The target was a phage protein with this sequence: MTRRTITLTIADKDFDFTLGAPEVTKYFNAMTQTNKIAPAHNLLSTSVKADQRDDLKLYLVNPVTVIQIAGALLEEFSPDVEITVKKPSDTPSA

The starting nanobody, numbered sequentially rather than by an antibody scheme, was: QVQLVETGGGLVQPGGSLKLSCAASGSISSKYTMGWYRQAPGKQRELVATMLRNLPLISEDSVKGRFTISRDNAKNTVYLQMNSLKPEDTAVYYCNAQDLRNPYEDYWGQGTQVTVSS

A model of the two together, with the target as the first chain:
């Protein structure tokens, strides 16, 4: 639950976002059935590296893009850890 | 398409425990986050806990350490274990499932009443 920095590549540029549980819970708590855009915009604007904020704003004009970037950020914040059952190797020596 | 069914609510004395369950019908894969919200009379609905894929997040300090969210991926079910219940926990508890990439695709259960009576 510590803060994490996640890099997203948007239009061939890398943007760094730093966030933790408080930022993510604020995002979900701000969601309403009719207002999905403002919480996503706030999540991105407040978590992006400060010197990249103006560059990021170019992509936040389109509400669809705002939602898609926020979703990608949240997916990376909570990676779906693949738990693979490691089968014994049946490789005979010889 | 997705239906959510909450169970486990009820009347309990202060200090008691309840375990809420939310079972999702259909295939709710890793693209959905599932969580618990509550709404007390005269108040706005508020987030209690969410299972962001496999990462549990608790929304408020007042429930931190008392409530635990967990998930059974094989059953598409999330649980809210509520311990040390207080009268201020009285509310209707709602389950929600939301697509992270398209949050306009979200689903809500009918809610289950939790009443903590002193």
């Amino acid at each position: 639950m510590t803060r994490r920095t996640i890099t997203l590549t948007i239009a061939d540029k890398d943007f760094d976002f730093t966030l933790g549980a408080p930022e993510v819970t604020k995002y979900f708590n701000a969601m309403t059935q009719t207002n999905k855009i403002a919480p996503a915009h706030n999540l991105l604007s407040t978590s992006v590296k400060a010197d990249q904020r103006d560059d990021l704003k170019l992509y936040l004009v389109n509400p669809v893009t705002v939602i898609q970037i926020a979703g990608a950020l949240l997916e990376e914040f909570s990676p779906d850890v693949e738990i693979t059952v490691k089968k014994p190797s049946d490789t005979p020596s010889a | 398409q997705v239906q959510l069914v909450e169970t486990g609510g009820g009347l309990v004395q202060p200090g008691g425990s309840l375990k809420l369950s939310c079972a999702a019908s259909g295939s709710i894969s890793s693209k959905y986050t599932m969580g618990w919200y509550r709404q007390a009379p005269g108040k706005q609905r508020e987030l209690v806990a969410t299972m962001l894929r496999n990462l549990p997040l608790i929304s408020e300090d007042s429930v931190k350490g008392r409530f635990t969210i967990s998930r059974d991926n094989a059953k598409n079910t999330v649980y809210l274990q509520m311990n040390s219940l207080k009268p201020e926990d009285t509310a209707v508890y709602y389950c929600n499932a939301q697509d992270l990439r398209n949050p306009y695709e979200d689903y809500w259960g009918q809610g289950t009443q939790v009443t903590v009576s002193s």

All structures and binding changes described here were computed predictions, not laboratory measurements.

The first step, T33S+N54V+L57W, was predicted to weaken binding. In CDR2, W57 added the target's G20 and F77 to the leucine's contacts with A21 and V24, and V54 settled against target D80. However, S33 in CDR1 nearly let go of target F28, and binder L55 lost target F77. The tryptophan may have crowded its neighbour, though no single substitution could be blamed. The starting design remained the template.

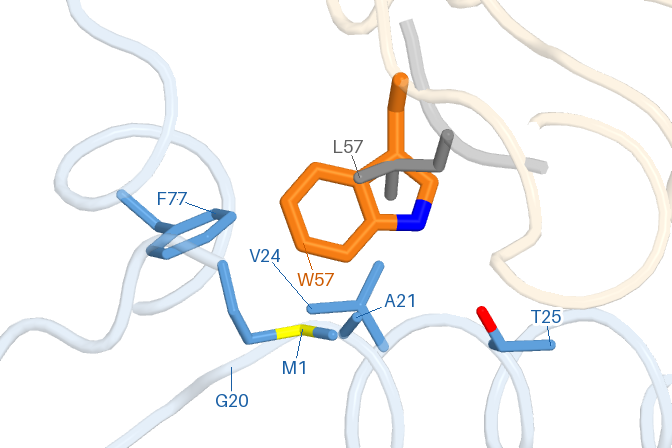
L57W is shown near target A21, V24 and F77, with the old side chain gray, the new one orange and target residues blue. Throughout, dashed lines are the polar contacts of just the one model drawn; only those that persist from model to model count as bonds in the text.

S30Y, in CDR1, left the modelled interaction about the same. The serine had no consistent partner, and the tyrosine only grazed target V81 and E82, apparently too lightly to matter. It was not kept.

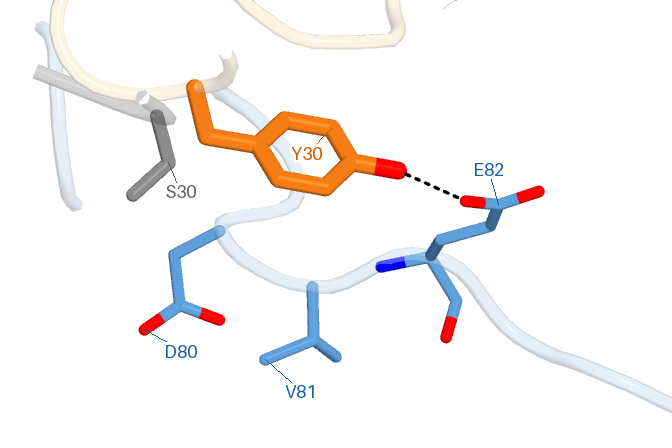
S30Y is shown with target D80, V81 and E82.

N54R also made little difference to predicted binding and was set aside. Where the asparagine had brushed target D80 and V81, the arginine lay against both and formed salt bridges with D80 and E82. The cost of ordering and desolvating charged side chains at this target loop may have cancelled the benefit.

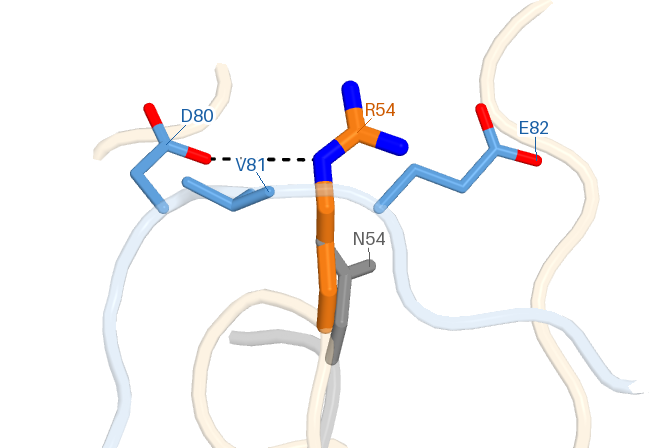
N54R is shown beside target D80, V81 and E82.

With T50S+Y104S, the modelled interaction got weaker. Removing the methyl group at position 50 in CDR2 ended its contact with target F28. In CDR3, Y104 had rested on target K36 and I67, whereas serine hardly reached K36. Binder T33 also came away from F28, so thinner packing at two sites was a plausible cause.

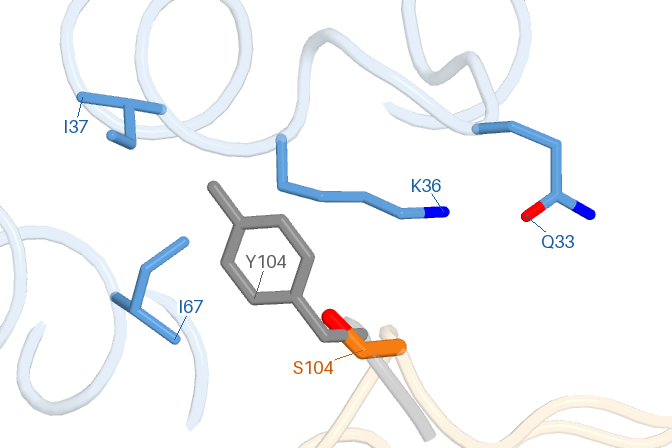
Y104S is shown with target K36, I37 and I67.

L52P+L100F was predicted to weaken binding greatly. In CDR2, P52 held on to target F28 but gave up F77 and S78. In CDR3, F100 stayed on target L74 and E75 while trading F28 for G71. The binder's framework residue L47 also lost its backbone hydrogen bond to target N29. Either the proline's rigidity or the ring's bulk could have disturbed the fit.

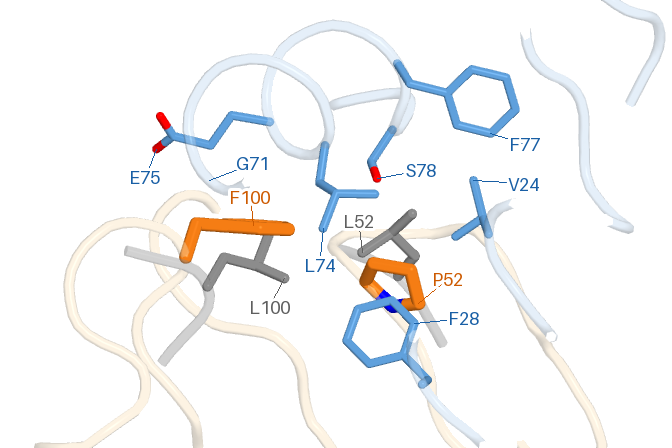
L52P+L100F is shown among target F28, G71, L74, E75, F77 and S78.

The next step, R53Q+L100P+Y104F, weakened the modelled interaction. R53 in CDR2 had made a salt bridge with target D80 and a hydrogen bond to the backbone of target E75, and glutamine made neither. P100 retained only L74 of the leucine's target partners, losing F28 and E75. F104 kept the tyrosine's contacts and added target I37, which suggested that the trouble lay with the other two substitutions.

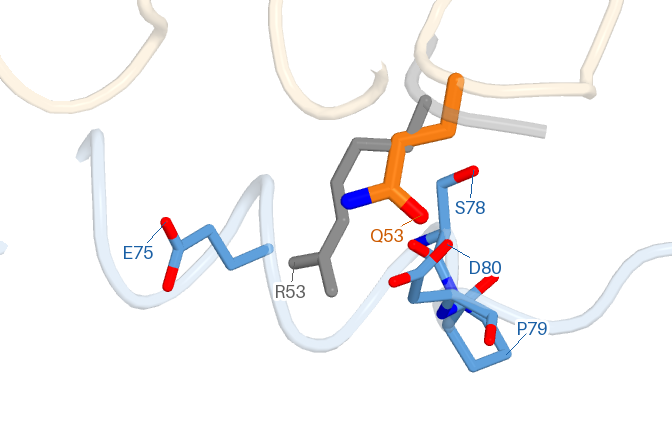
R53Q is shown with target E75, S78, P79 and D80.

Predicted binding also weakened with Q98F+L100P+Y104F. In CDR3, F98 made firm contact with target F28 and M31, which the glutamine had only skimmed, and F104 again reached target I37. P100 once more lost target F28 and E75. That made the proline the likeliest culprit, although it was never tested apart from Y104F.

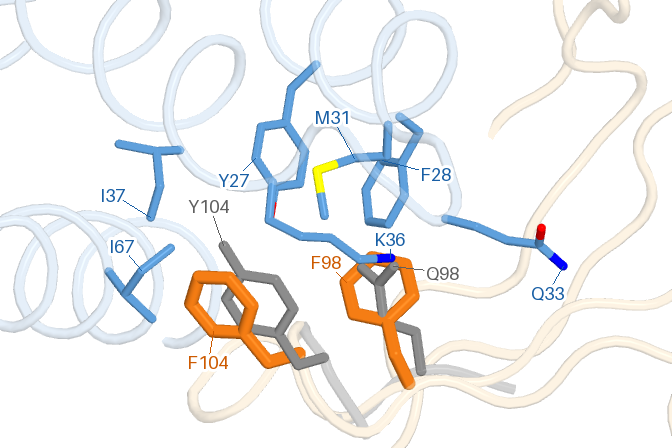
Q98F+Y104F is shown near target F28, M31, K36, I37 and I67.

T33S+D99R was predicted to strengthen binding and became the template. Direct contacts did not explain this: S33 sat on target F28 as threonine had, and position 99 in CDR3 had no lasting partner before or after. Elsewhere, binder Y37 and N54 gained hydrogen bonds to the target backbone at F28 and V81, respectively. D99 had approached the like-charged target E75 in three earlier variants, so reversing its charge may have suited this acidic area, but the two substitutions were not separated.

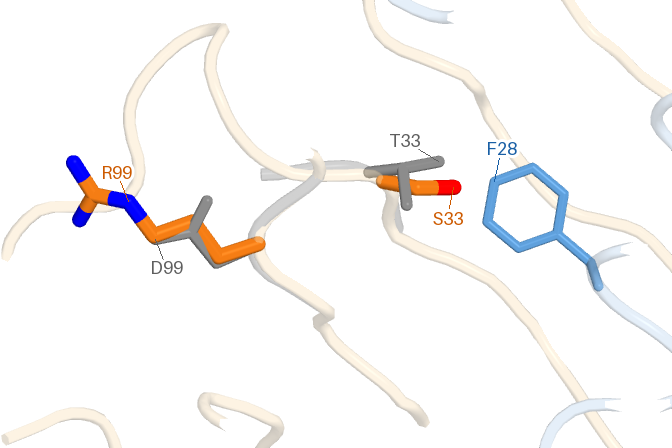
T33S+D99R is shown with target F28.

On the new template, L55M left predicted binding essentially unchanged and was not adopted. Methionine at this CDR2 position preserved the contacts with target F77 and S78 but dropped M1, and binder N54 lost its new hydrogen bond. The site appeared to accept either hydrophobic side chain.

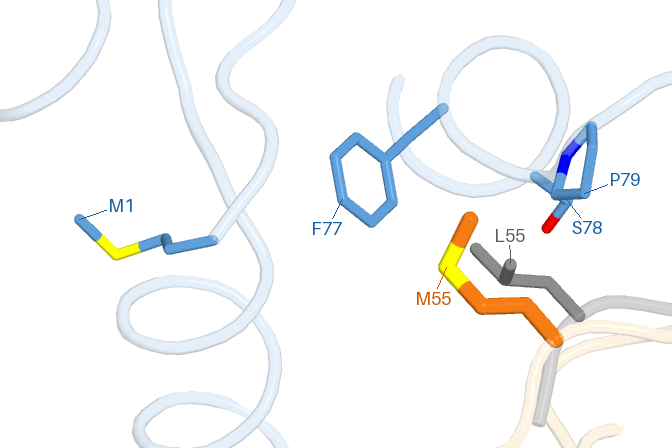
L55M is shown beside target M1, F77, S78 and P79.

The modelled interaction got much weaker with R53T+R101V+Y104L. T53 lost the arginine's hydrogen bonds to the target backbone at E75 and S78. In CDR3, R101 had lain along target G71 and A72 and formed a salt bridge with E75, whereas valine merely rested against E75. L104 kept target K36 and I67 but not I37. Taking two long, positive side chains from an acidic surface probably did most of the harm.

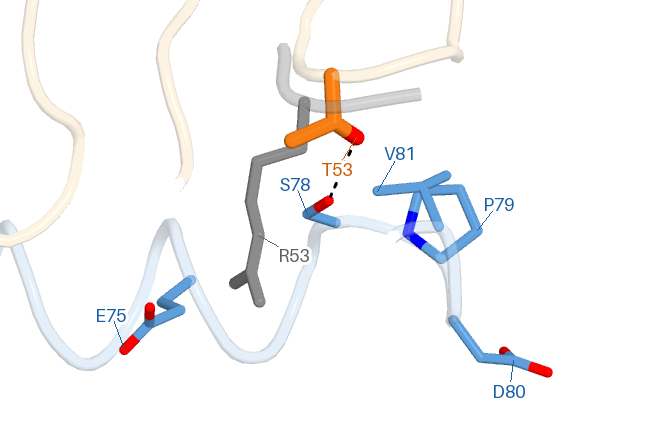
R53T is shown with target E75, S78, P79, D80 and V81.

N54G+L55M+Q98F made the modelled interaction stronger, and all three substitutions entered the template. F98 again turned a glancing approach to target F28 and M31 into close packing, this time with binder L100 intact. G54 gave up the hydrogen bond to target V81, M55 stayed on target F77 and S78, and binder R101 gained a backbone hydrogen bond to target Q68. Since L55M alone had been neutral, the ring's hydrophobic fit was an appealing explanation, though glycine may also have relaxed the CDR2 loop.

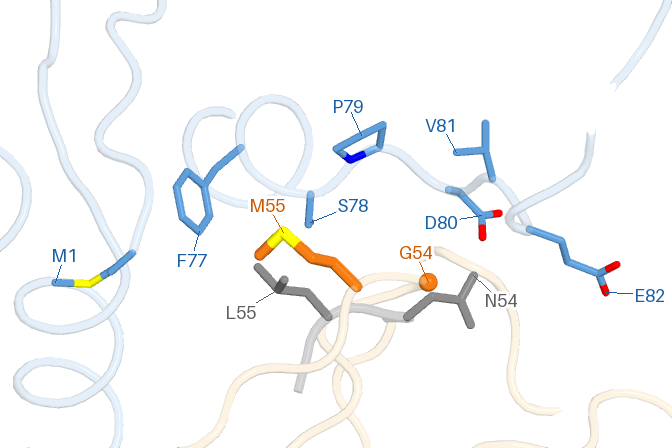
N54G+L55M is shown near target M1, F77, S78, P79 and V81.

D106E, in CDR3, was predicted to strengthen binding further and was carried forward. Both acids formed a salt bridge with target K36, while binder Y37 and P103 each lost a hydrogen bond, so the contacts offered no clear reason for the gain. Glutamate's extra methylene may have let it meet the lysine with less strain.

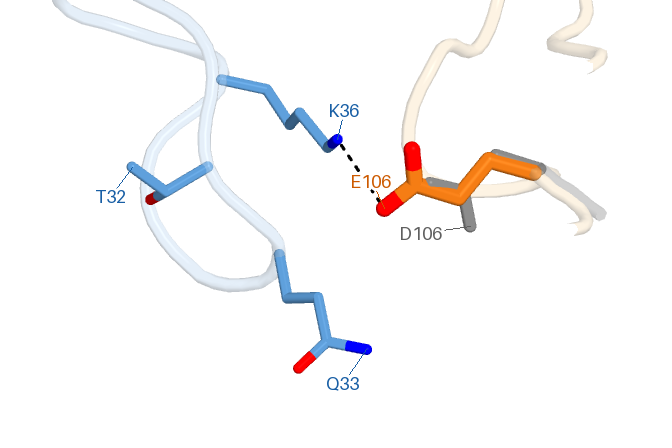
D106E is shown with target T32, Q33 and K36.

Y104E weakened predicted binding. The glutamate still touched target K36 but formed no salt bridge with it, and the tyrosine's contact with target I67 disappeared. Next door, binder P103 lost target M31. This single substitution suggested that position 104 needed nonpolar surface more than a charge to match the lysine.

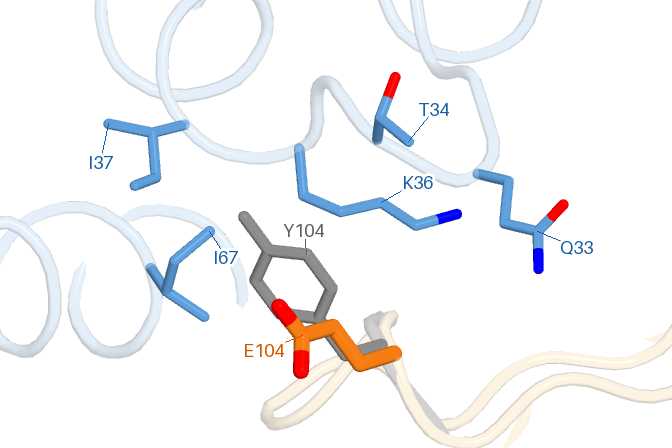
Y104E is shown beside target K36, I37 and I67.

With S33F+L52I+P103Y, the modelled interaction got far weaker. In the template, S33 had met target F28, L52 had met target F77 and S78, and P103 had nestled among target M31, K36 and I67. The variant could not be placed reliably on the target, leaving no new contacts to interpret. Two large rings replacing compact residues might simply not have fitted.

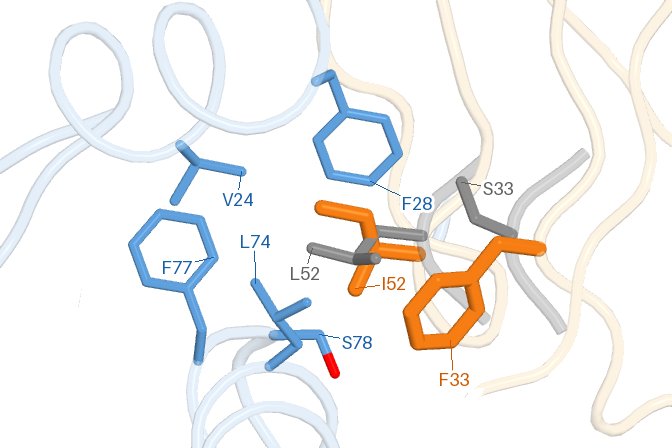
S33F+L52I is shown with target V24, F28, L74, F77 and S78.

M55N had no appreciable effect on predicted binding, so methionine stayed. Asparagine abandoned target M1 and F77, remained on S78 and made a hydrogen bond to the backbone of P79. A polar contact seemed to compensate for the lost hydrophobic ones.

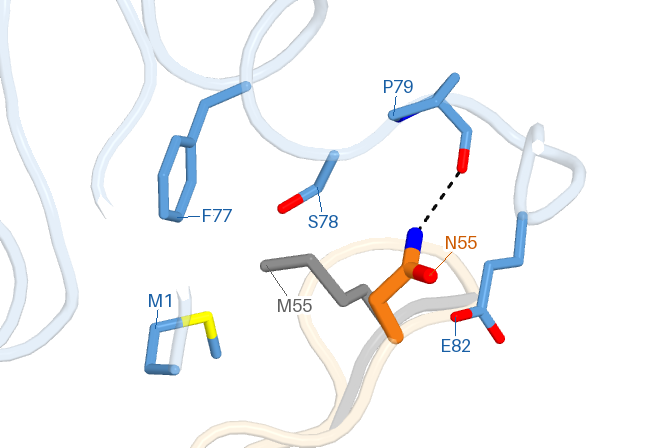
M55N is shown near target M1, F77, S78 and P79.

S33G+R101K was predicted to weaken binding sharply. K101 reproduced the arginine's contacts, including the salt bridge with target E75. G33, lacking a side chain, lost target F28, as did binder T50, and binder F98 slipped off target M31. This pointed to glycine loosening the cluster around F28, although a cost from the lysine could not be excluded.

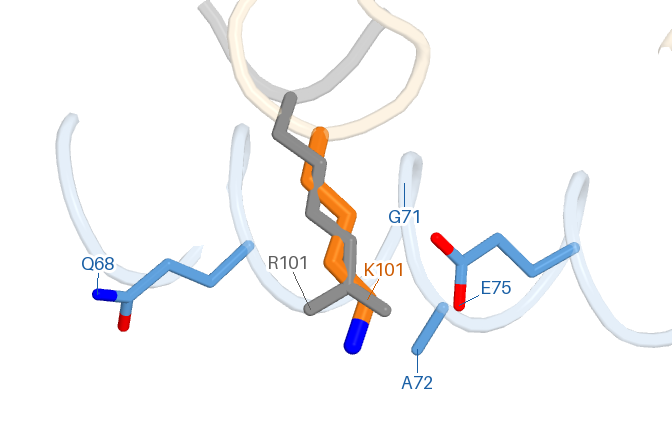
R101K is shown with target Q68, G71, A72 and E75.

S33T+R99Y+E106D made the modelled interaction much weaker. The contacts gave little clue why: T33 still met target F28, D106 still paired with target K36, and Y99, like the arginine, had no stable partner. The step did undo the favorable D106E, and losing the positive charge at 99 or restoring threonine at 33 may have added to the cost.

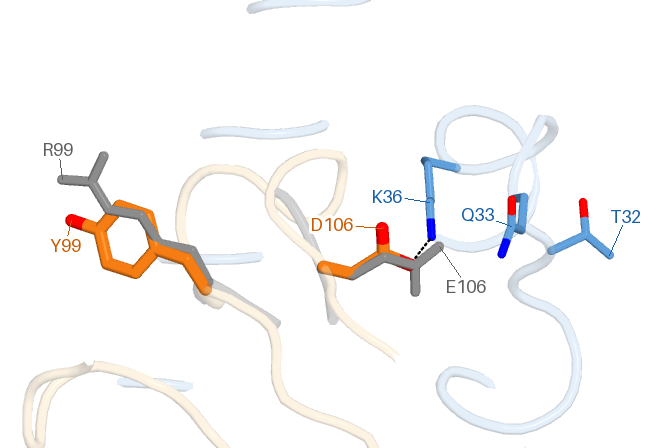
R99Y+E106D is shown with target T32, Q33 and K36.

The best design overall carried T33S+N54G+L55M+Q98F+D99R+D106E. It was predicted to bind far more strongly than the starting nanobody, and its interface was modelled with confidence.

Its sequence was: QVQLVETGGGLVQPGGSLKLSCAASGSISSKYSMGWYRQAPGKQRELVATMLRGMPLISEDSVKGRFTISRDNAKNTVYLQMNSLKPEDTAVYYCNAFRLRNPYEEYWGQGTQVTVSS

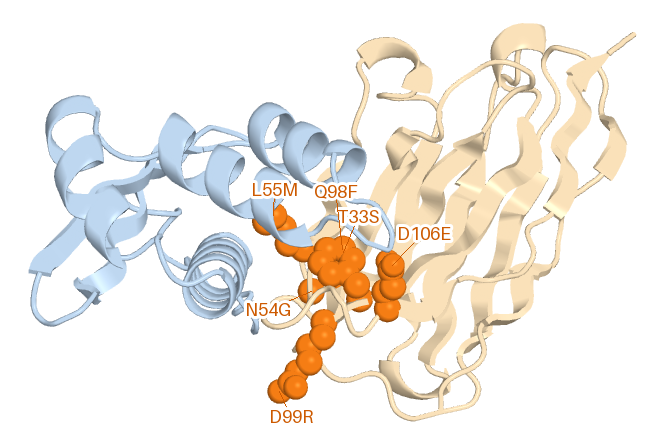
The whole final complex is shown with the target pale blue, the binder pale orange and the side chains that differ from the start as orange spheres.

Taken together, the predictions favored a binder that surrounded target F28 with a small side chain at 33, L47, T50 and an aromatic ring at 98 that also reached target M31. Binder leucines supplied further packing: L52 on target F77 and S78, L57 on M1, A21 and V24, and L100 on L74 and E75. The target's acidic stretch around E75 and D80 appeared to suit arginines at binder positions 53 and 101, perhaps helped from a distance by R99. Around target K36 and I67, the preferred binder residues were P103, an aromatic at 104, and glutamate rather than aspartate at 106.

Binder positions 30, 54 and 55 were tolerant, and new contacts there did not by themselves improve predicted binding. The clearest thing to avoid was an acid at 104. On the less certain evidence of combined substitutions, the predictions also disfavored glycine or a bulky ring at 33, proline at 52 or 100, large aromatics at 57 or 103, serine at 50 or 104, and removal of the arginines.